Edits to a minibinder against bacterial ribosomal protein uL5

A loop lysine stood out at the binding site on the target, the bacterial large ribosomal subunit protein uL5. The starting 94-residue minibinder engaged it through its charge, its backbone and close packing. All structures and effects on binding described here were predicted by computation, not measured.

Target sequence: MATFKDQYQAVRRELKEELGLKSVEAAPRIIKVNLNVGAGAALNDGNYIEKIITDLRQIAGQQPIITKAKQSIAGFKLREGAPIGVAVTLRGNRMFDFLSRLVNVALPRVRDFQGIPPTGFDGHGNYTLGIKEHVVFPEISLENVEKTFGLSITIATNAGQDDLARALLAKLRFPFKQQ

Starting binder sequence: DEENKEVARKIVKTVKKVLENGEVDDEEMNFILEVLVALVEAYIESDDEDDKEEIISQAITIIQELLGFLGFYGYDPKIIDLAKKIREELYKLQ

Modelled complex:
């Protein structure tokens, strides 16, 4: 079986030919994937923050970091330095292993899944999706989960424009909504 | 600088209206919107240019995460377009 990374390399060669590029190095590539669990989940329970870190580490295969407020946000009752989220950035083999699990396991498990929307593109070739229930990932045992949390997933590319990034991700079998 | 504060105040007004009208029926996303308001208000109050740049960078990250959830769960296109407009206004503050 070809790995997801092997499929990615083949897709880049296909894009080189389809787009008439001079070399594979000119084809768009995935730079990094960022996973983030937002401030709402982190604010009110230090024990819960640790559970988020544990579960996100299992999903990512890498130790996450706590993101902290850089300014006091008095209207929201946040002090400078208060935890506002948990994040991890994946590159290389860990990135490709995660993307494989996302595309082949997690997304098919989403309740009432109808495809990922093109609105997740940011105009510069990066794609963000949010998943409200982290238990769709195979690394998470439902028996051990007291409370689900949502996470955002940002796929950064060097495509520079959404159409190229979409072509890359679509060939990798990312399940975009039909248009 | 006063032009930037005017843009920021408009962003705050717009997001507060979304929150008050209950246009997003989701606690996690409304929390994200509340954090966005707090960040842009901090931008308006700040006199430190390095802090202002970091605040806007955080706000842009948050609005893009919100757009990822709104799109995935099929929210009203009007709300999605409004969030995109807020993102464009935030880019003006960079």
């Amino acid at each position: 079986m070809a790995t997801f990374k092997d499929q990615y390399q083949a897709v880049r060669r296909e894009l080189k030919e389809e787009l008439g590029l001079k070399s594979v190095e000119a084809a768009p590539r995935i730079i990094k994937v960022n996973l983030n669990v937002g401030a709402g989940a982190a604010l009110n329970d230090g024990n819960y923050i640790e559970k988020i870190i544990t579960d996100l580490r299992q999903i990512a295969g890498q130790q996450p970091i706590i993101t902290k407020a850089k300014q006091s946000i008095a209207g929201f009752k946040l002090r400078e330095g208060a935890p506002i989220g948990v994040a991890v950035t994946l590159r290389g083999n860990r990135m490709f292993d995660f993307l494989s699990r996302l595309v082949n396991v997690a997304l098919p498990r989403v309740r009432d899944f109808q495809g990922i929307p093109p609105t997740g593109f940011d105009g510069h070739g990066n794609y963000t999706l949010g998943i409200k229930e982290h238990v769709v990932f195979p690394e998470i045992s439902l028996e051990n989960v007291e409370k689900t949390f949502g996470l955002s997933i940002t796929i950064a590319t060097n495509a520079g424009q959404d159409d190229l990034a979409r072509a890359l991700l679509a060939k990798l079998r990312f399940p975009f909504k039909q248009q | 600088d006063e032009e930037n504060k005017e843009v920021a105040r408009k962003i705050v007004k717009t997001v507060k209206k979304v929150l008050e009208n209950g246009e997003v029926d989701d606690e996690e996303m409304n929390f994200i919107l509340e954090v966005l308001v707090a960040l842009v208000e901090a931008y308006i109050e700040s006199d430190d240019e390095d802090d202002k740049e970091e605040i806007i960078s955080q706000a842009i990250t948050i609005i893009q995460e919100l757009l990822g959830f709104l799109g995935f769960y099929g929210y009203d296109p009007k709300i999605i377009d409004l969030a995109k407009k807020i993102r464009e206004e935030l880019y003006k503050l960079q």

That lysine, target Lys132, formed a salt bridge with binder Asp26. The binder's third helix supplied much of the interface, including a backbone hydrogen bond from its Gly68 to target Gly130. Its second helix lay against target loops around Ala39 and Phe76, and its fourth reached target Asp122.

Step 1. E54K with Q64L decreased predicted affinity relative to the starting design. In the binder's third helix, Glu54 had formed a salt bridge with target Lys70, which the like-charged Lys54 could not keep. Binder Leu64 still touched target Thr128, but lost the glutamine's contact with target Asp122 and its hydrogen bond to the backbone of target Gly120. Either polar loss may have mattered, and neither edit was kept.

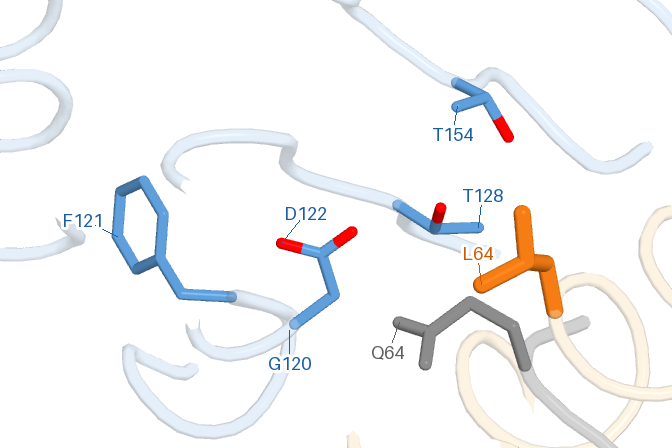
Q64L is shown near target Gly120, Asp122 and Thr128, with the old side chain gray, the new one orange and target residues blue. Each close-up shows one of several predicted models, with close polar atoms joined by dashes; only those that persist from model to model count as bonds in the text.

Step 2. F31I with Y73F scored far below the starting design. Binder Phe31, in the second helix, had rested against target Ala39, Gly40, Leu43 and Phe76, whereas the smaller isoleucine reached only Gly40. Binder Phe73 stayed against target Lys132 but, lacking a hydroxyl, lost the hydrogen bond to its backbone. The two effects could not be separated.

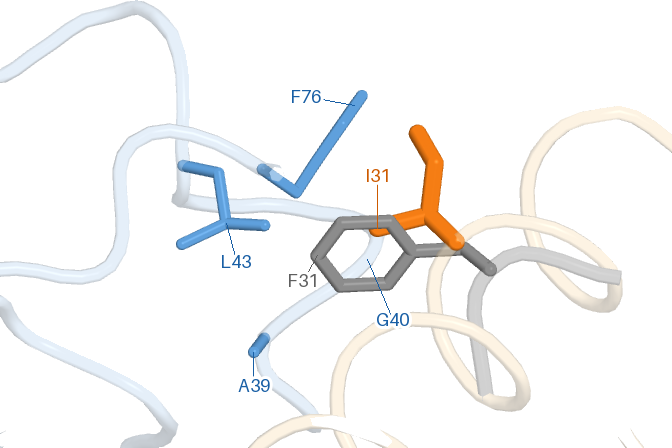
F31I is shown with target Ala39, Gly40, Leu43 and Phe76.

Step 3. Y91R increased predicted affinity and gave the best design so far. In the binder's fourth helix, Tyr91 had only grazed target His124, while Arg91 hydrogen-bonded to the backbone of target Asp122. This lone edit probably helped by bringing a long, flexible donor within reach of that loop.

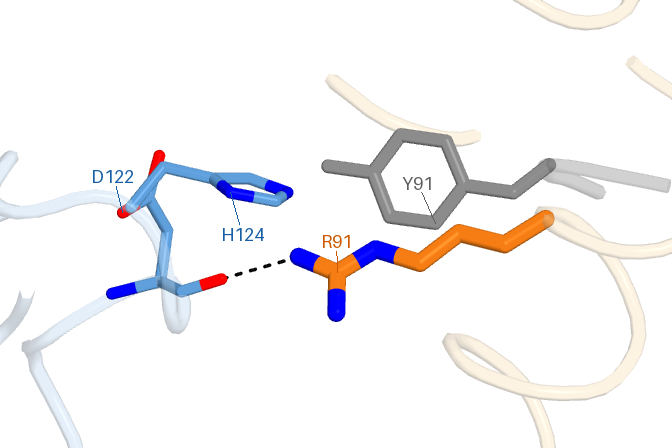
Y91R is shown with target Asp122 and His124.

Step 4. E54D with F69V was far inferior by the score to the best design so far. The variant could not be placed reliably on the target, so its contacts were unknown. Binder Phe69 had covered target Gly130, Ile131, Lys132 and Leu151, a surface valine may be too small to span. Shortening binder Glu54 may also have strained its pairing with target Lys70.

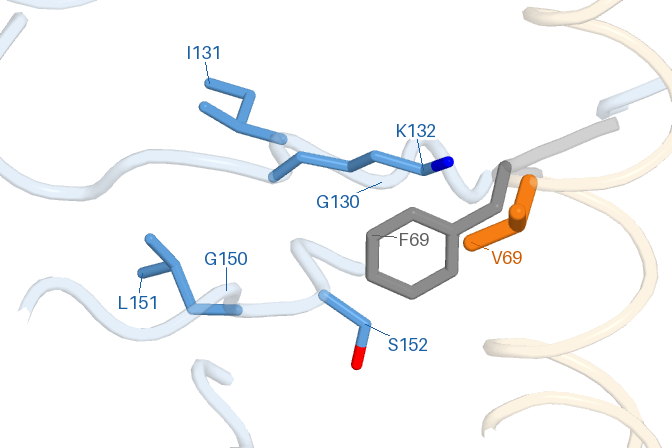
F69V is shown with target Gly130, Ile131, Lys132 and Leu151.

Step 5. E65K with I80F was expected to reduce affinity greatly. No dependable binding arrangement emerged. Binder Glu65 had hydrogen-bonded to target Asn36 beside target Ser152, and lysine would reverse its charge and remove its acceptor atoms. Binder Ile80 had only brushed target Thr119, although a bulkier ring there could have disturbed the fourth helix.

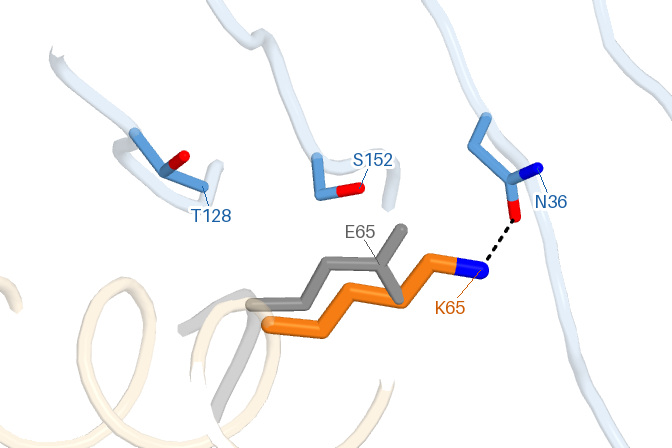
E65K is shown with target Asn36, Thr128 and Ser152.

Step 6. With E28W and F72A, predicted affinity decreased sharply. Binder Phe72 had sat in a hydrophobic pocket of target Leu107, Val110, Phe113, Ile116 and Leu129, which alanine left largely empty. The backbone bond between binder Gly68 and target Gly130 also disappeared. Binder Trp28 gained contact with target Gly38. The vacated pocket was the likelier cause, though it was not tested alone.

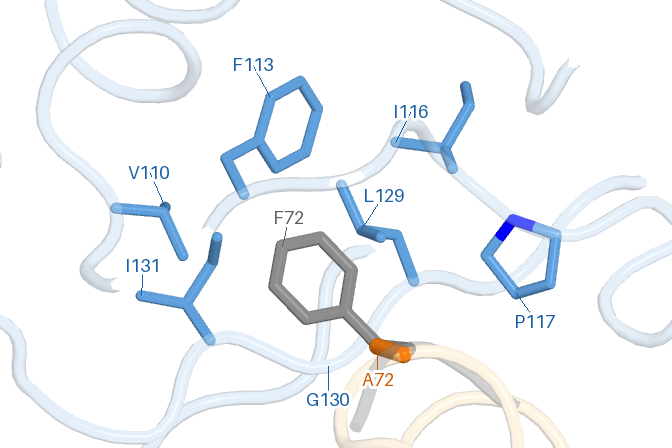
F72A is shown with target Val110, Phe113, Ile116 and Leu129.

Step 7. K13E with L33I scored above the best design so far, and both edits were carried forward. These positions, in the binder's first and second helices, had no persistent contact with the target before or after. The contacts did not explain the gain.

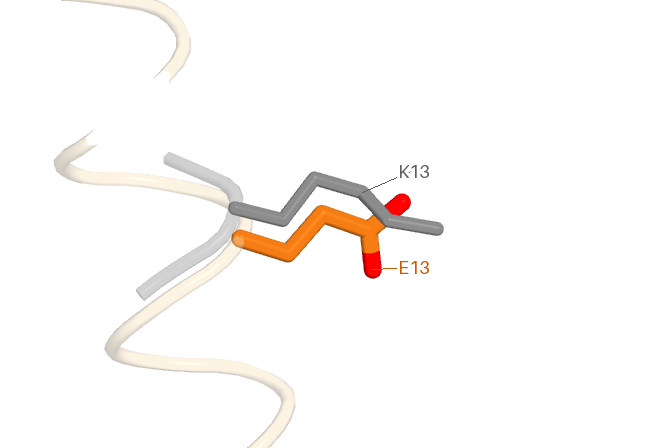
K13E is shown with no target residue close enough to draw.

Step 8. V35T left predicted affinity essentially unchanged and was not kept. Binder Val35, in the second helix, had lightly touched target Phe76 and Leu78. Threonine, similar in shape but more polar, sat more firmly against Phe76 without evident benefit.

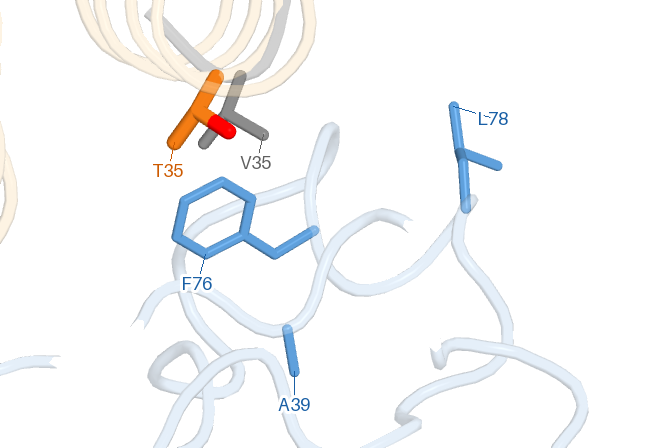
V35T is shown with target Ala39, Phe76 and Leu78.

Step 9. L39K with Y73R scored far below the best design so far. The variant's placement was uncertain. Binder Tyr73 had lain against target Ile131 and Lys132 and bonded to the latter's backbone, and arginine would bring a positive charge beside that lysine. Binder Leu39 had no lasting target contact, but a charge there might have destabilized the fold.

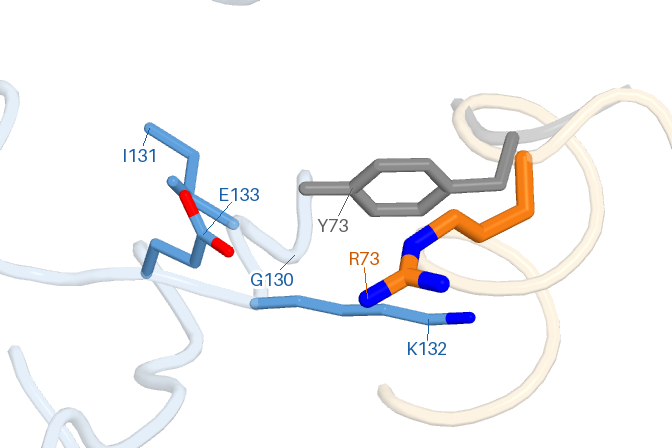
Y73R, laid onto the earlier design's pose, is shown with target Ile131, Lys132 and Glu133.

Step 10. E28T with E34V was expected to enhance affinity, and both edits were retained. Like the glutamates before them, binder Thr28 skimmed target Gly150 and binder Val34 lay against target Phe76. Binder Phe31 gained contact with target Leu78. Nonpolar valine plausibly suited an aromatic neighbor better, but either second-helix edit could have contributed.

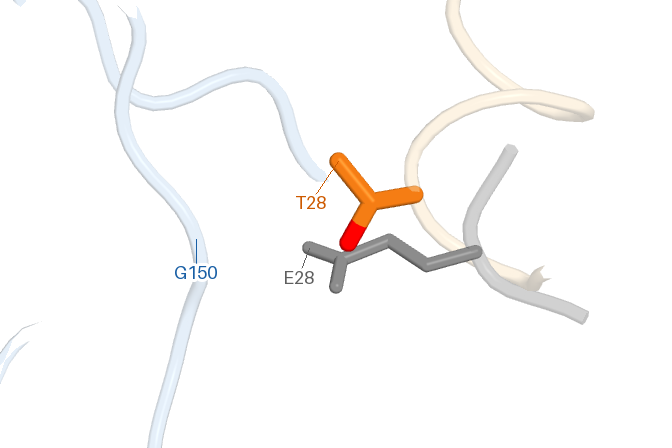
E28T is shown with target Gly150.

Step 11. V34E with Y75F was inferior by the score. The restored binder Glu34 still met target Phe76, but binder Phe31 lost contact with target Leu78 and Ile84. In a binder loop, removing the Tyr75 hydroxyl eliminated a hydrogen bond to target Lys132. The result fitted a preference for valine at position 34 without isolating it.

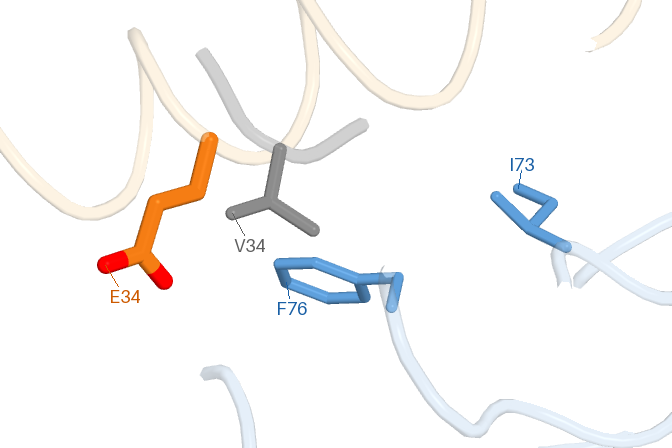
V34E is shown with target Ile73 and Phe76.

Step 12. Together, D26Y, F31W, E65S and Y75V greatly decreased predicted affinity. Binder Tyr26 exchanged the salt bridge with target Lys132 for a hydrogen bond to its backbone, and binder Val75 lost touch with that lysine. Binder Trp31 reached target Leu43 but gave up target Ala39, Leu78 and Ile84. The short binder Ser65 bonded to target Ser152 but no longer to target Asn36. No single loss could be assigned the decline.

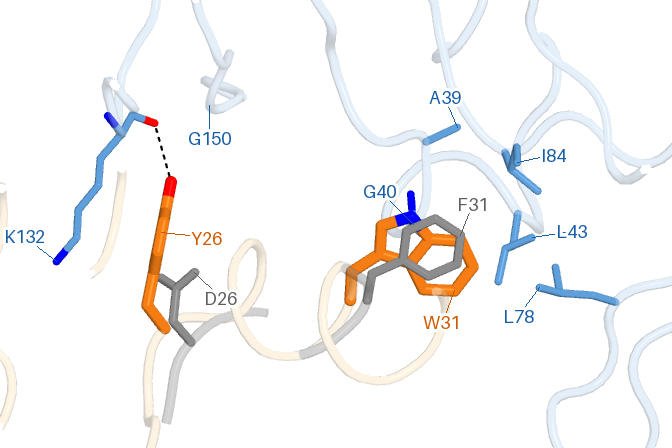
F31W and D26Y are shown with target Ala39, Gly40, Leu43, Leu78, Ile84 and Lys132.

Step 13. The combination of D25N, K52E, L67I and G74N was superior by the score and became the best design so far. In a binder loop, Asn74 formed a hydrogen bond to target Lys177, where glycine had offered no side chain. Binder positions 25 and 52 stayed off the interface, and position 67 remained in slight contact with target Thr119. Binder Lys84 also settled against Thr119, while binder Tyr75 lost its bond to target Lys132. The new hydrogen bond was a plausible but unproven source of the gain.

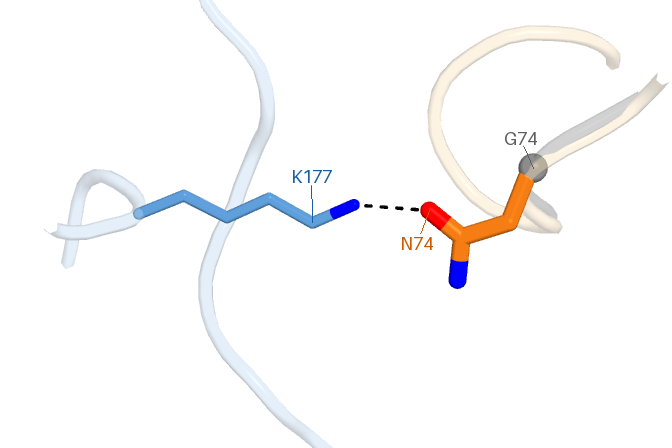
G74N is shown with target Lys177.

Step 14. A38S scored level with the best design so far and was not adopted. Binder Ser38, in the second helix, kept alanine's contact with target Ile73 and added a hydrogen bond to the backbone of target Gln71. Binder Lys84 meanwhile left target Thr119. The new bond may only have repaid the cost of removing water from the hydroxyl.

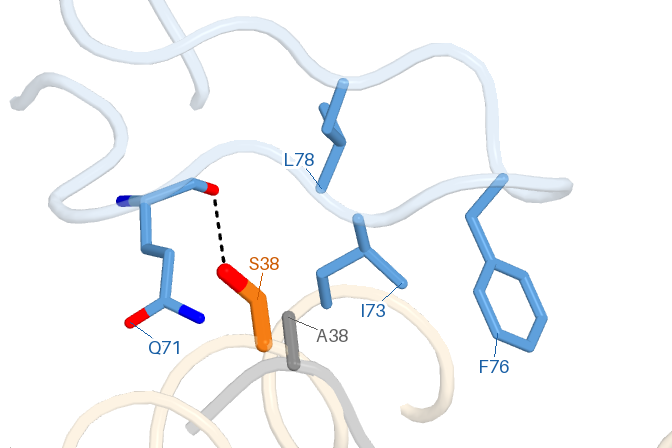
A38S is shown with target Gln71, Ile73 and Phe76.

Step 15. F72Y, K84S, R87M and R91F were together expected to reduce affinity severely. The complex could not be modelled with confidence. Binder Tyr72 would put a hydroxyl into the hydrophobic pocket, while the other edits removed the positive fourth-helix side chains that had met target Thr119 and Asp122. Either change could have been responsible.

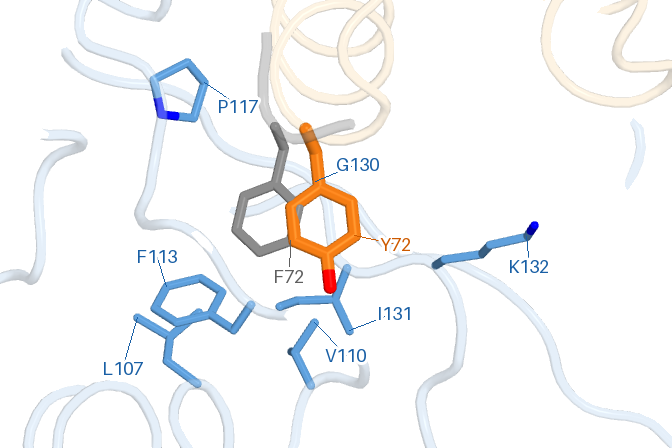
F72Y is shown with target Leu107, Val110 and Phe113.

Step 16. After E65A and R91K, predicted affinity decreased steeply. Binder Ala65 could not make glutamate's hydrogen bonds to target Asn36 and Ser152. Binder Lys91 kept a positive charge but lost the bond to the backbone of target Asp122, suggesting that this contact depended on arginine's reach and geometry. The share due to each edit remained unresolved.

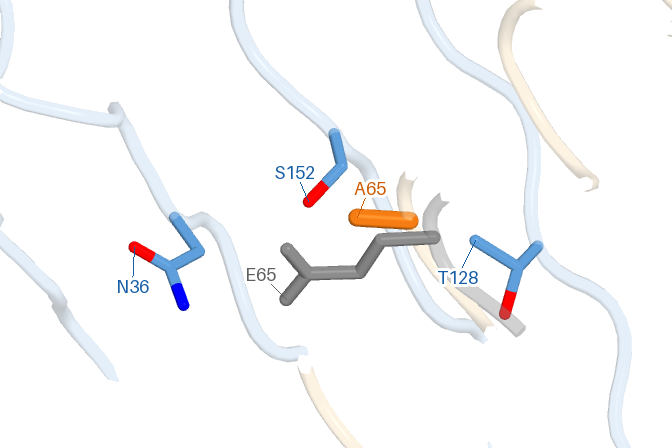
E65A is shown with target Asn36, Thr128 and Ser152.

The best design overall came from step 13 and scored far above the start, with a confidently predicted interface. It carried K13E, D25N, E28T, L33I, E34V, K52E, L67I, G74N and Y91R.

Final binder sequence: DEENKEVARKIVETVKKVLENGEVNDETMNFIIVVLVALVEAYIESDDEDDEEEIISQAITIIQELIGFLGFYNYDPKIIDLAKKIREELRKLQ

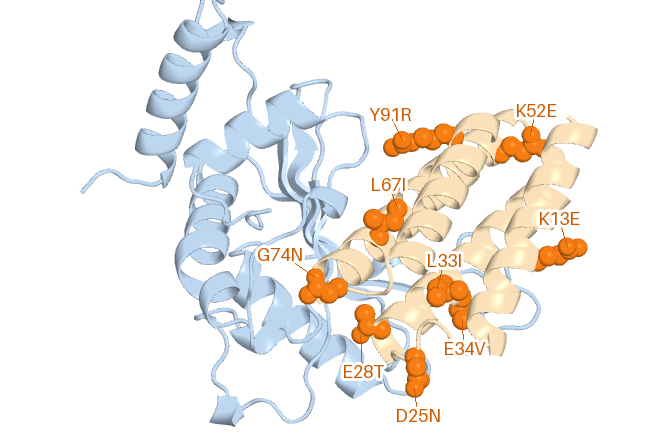
The final complex is shown with the target pale blue, the binder pale orange and side chains that differ from the start as orange spheres.

The predictions favored a binder anchored by its third helix: Phe72 in the target's hydrophobic pocket, Phe69 across the strands at target Ile131 and Leu151, Tyr73 bonded to the backbone of target Lys132, and Glu65 bridging target Asn36 and Ser152. Around that core, they favored binder Phe31 on the loop at target Gly40, a nonpolar residue at binder position 34 against target Phe76, and acidic residues facing target Lys70 and Lys132. Binder Arg91, reaching the backbone of target Asp122, was the only gain traced to a single edit, while binder Asn74 may have helped through target Lys177.

The predictions disfavored variants that resized the aromatic anchors or altered their polarity, replaced binder Glu65, or removed the fourth helix's arginines, although all such evidence came from combined edits. Adding hydroxyls at binder positions 35 and 38 brought closer or extra contacts but no predicted gain.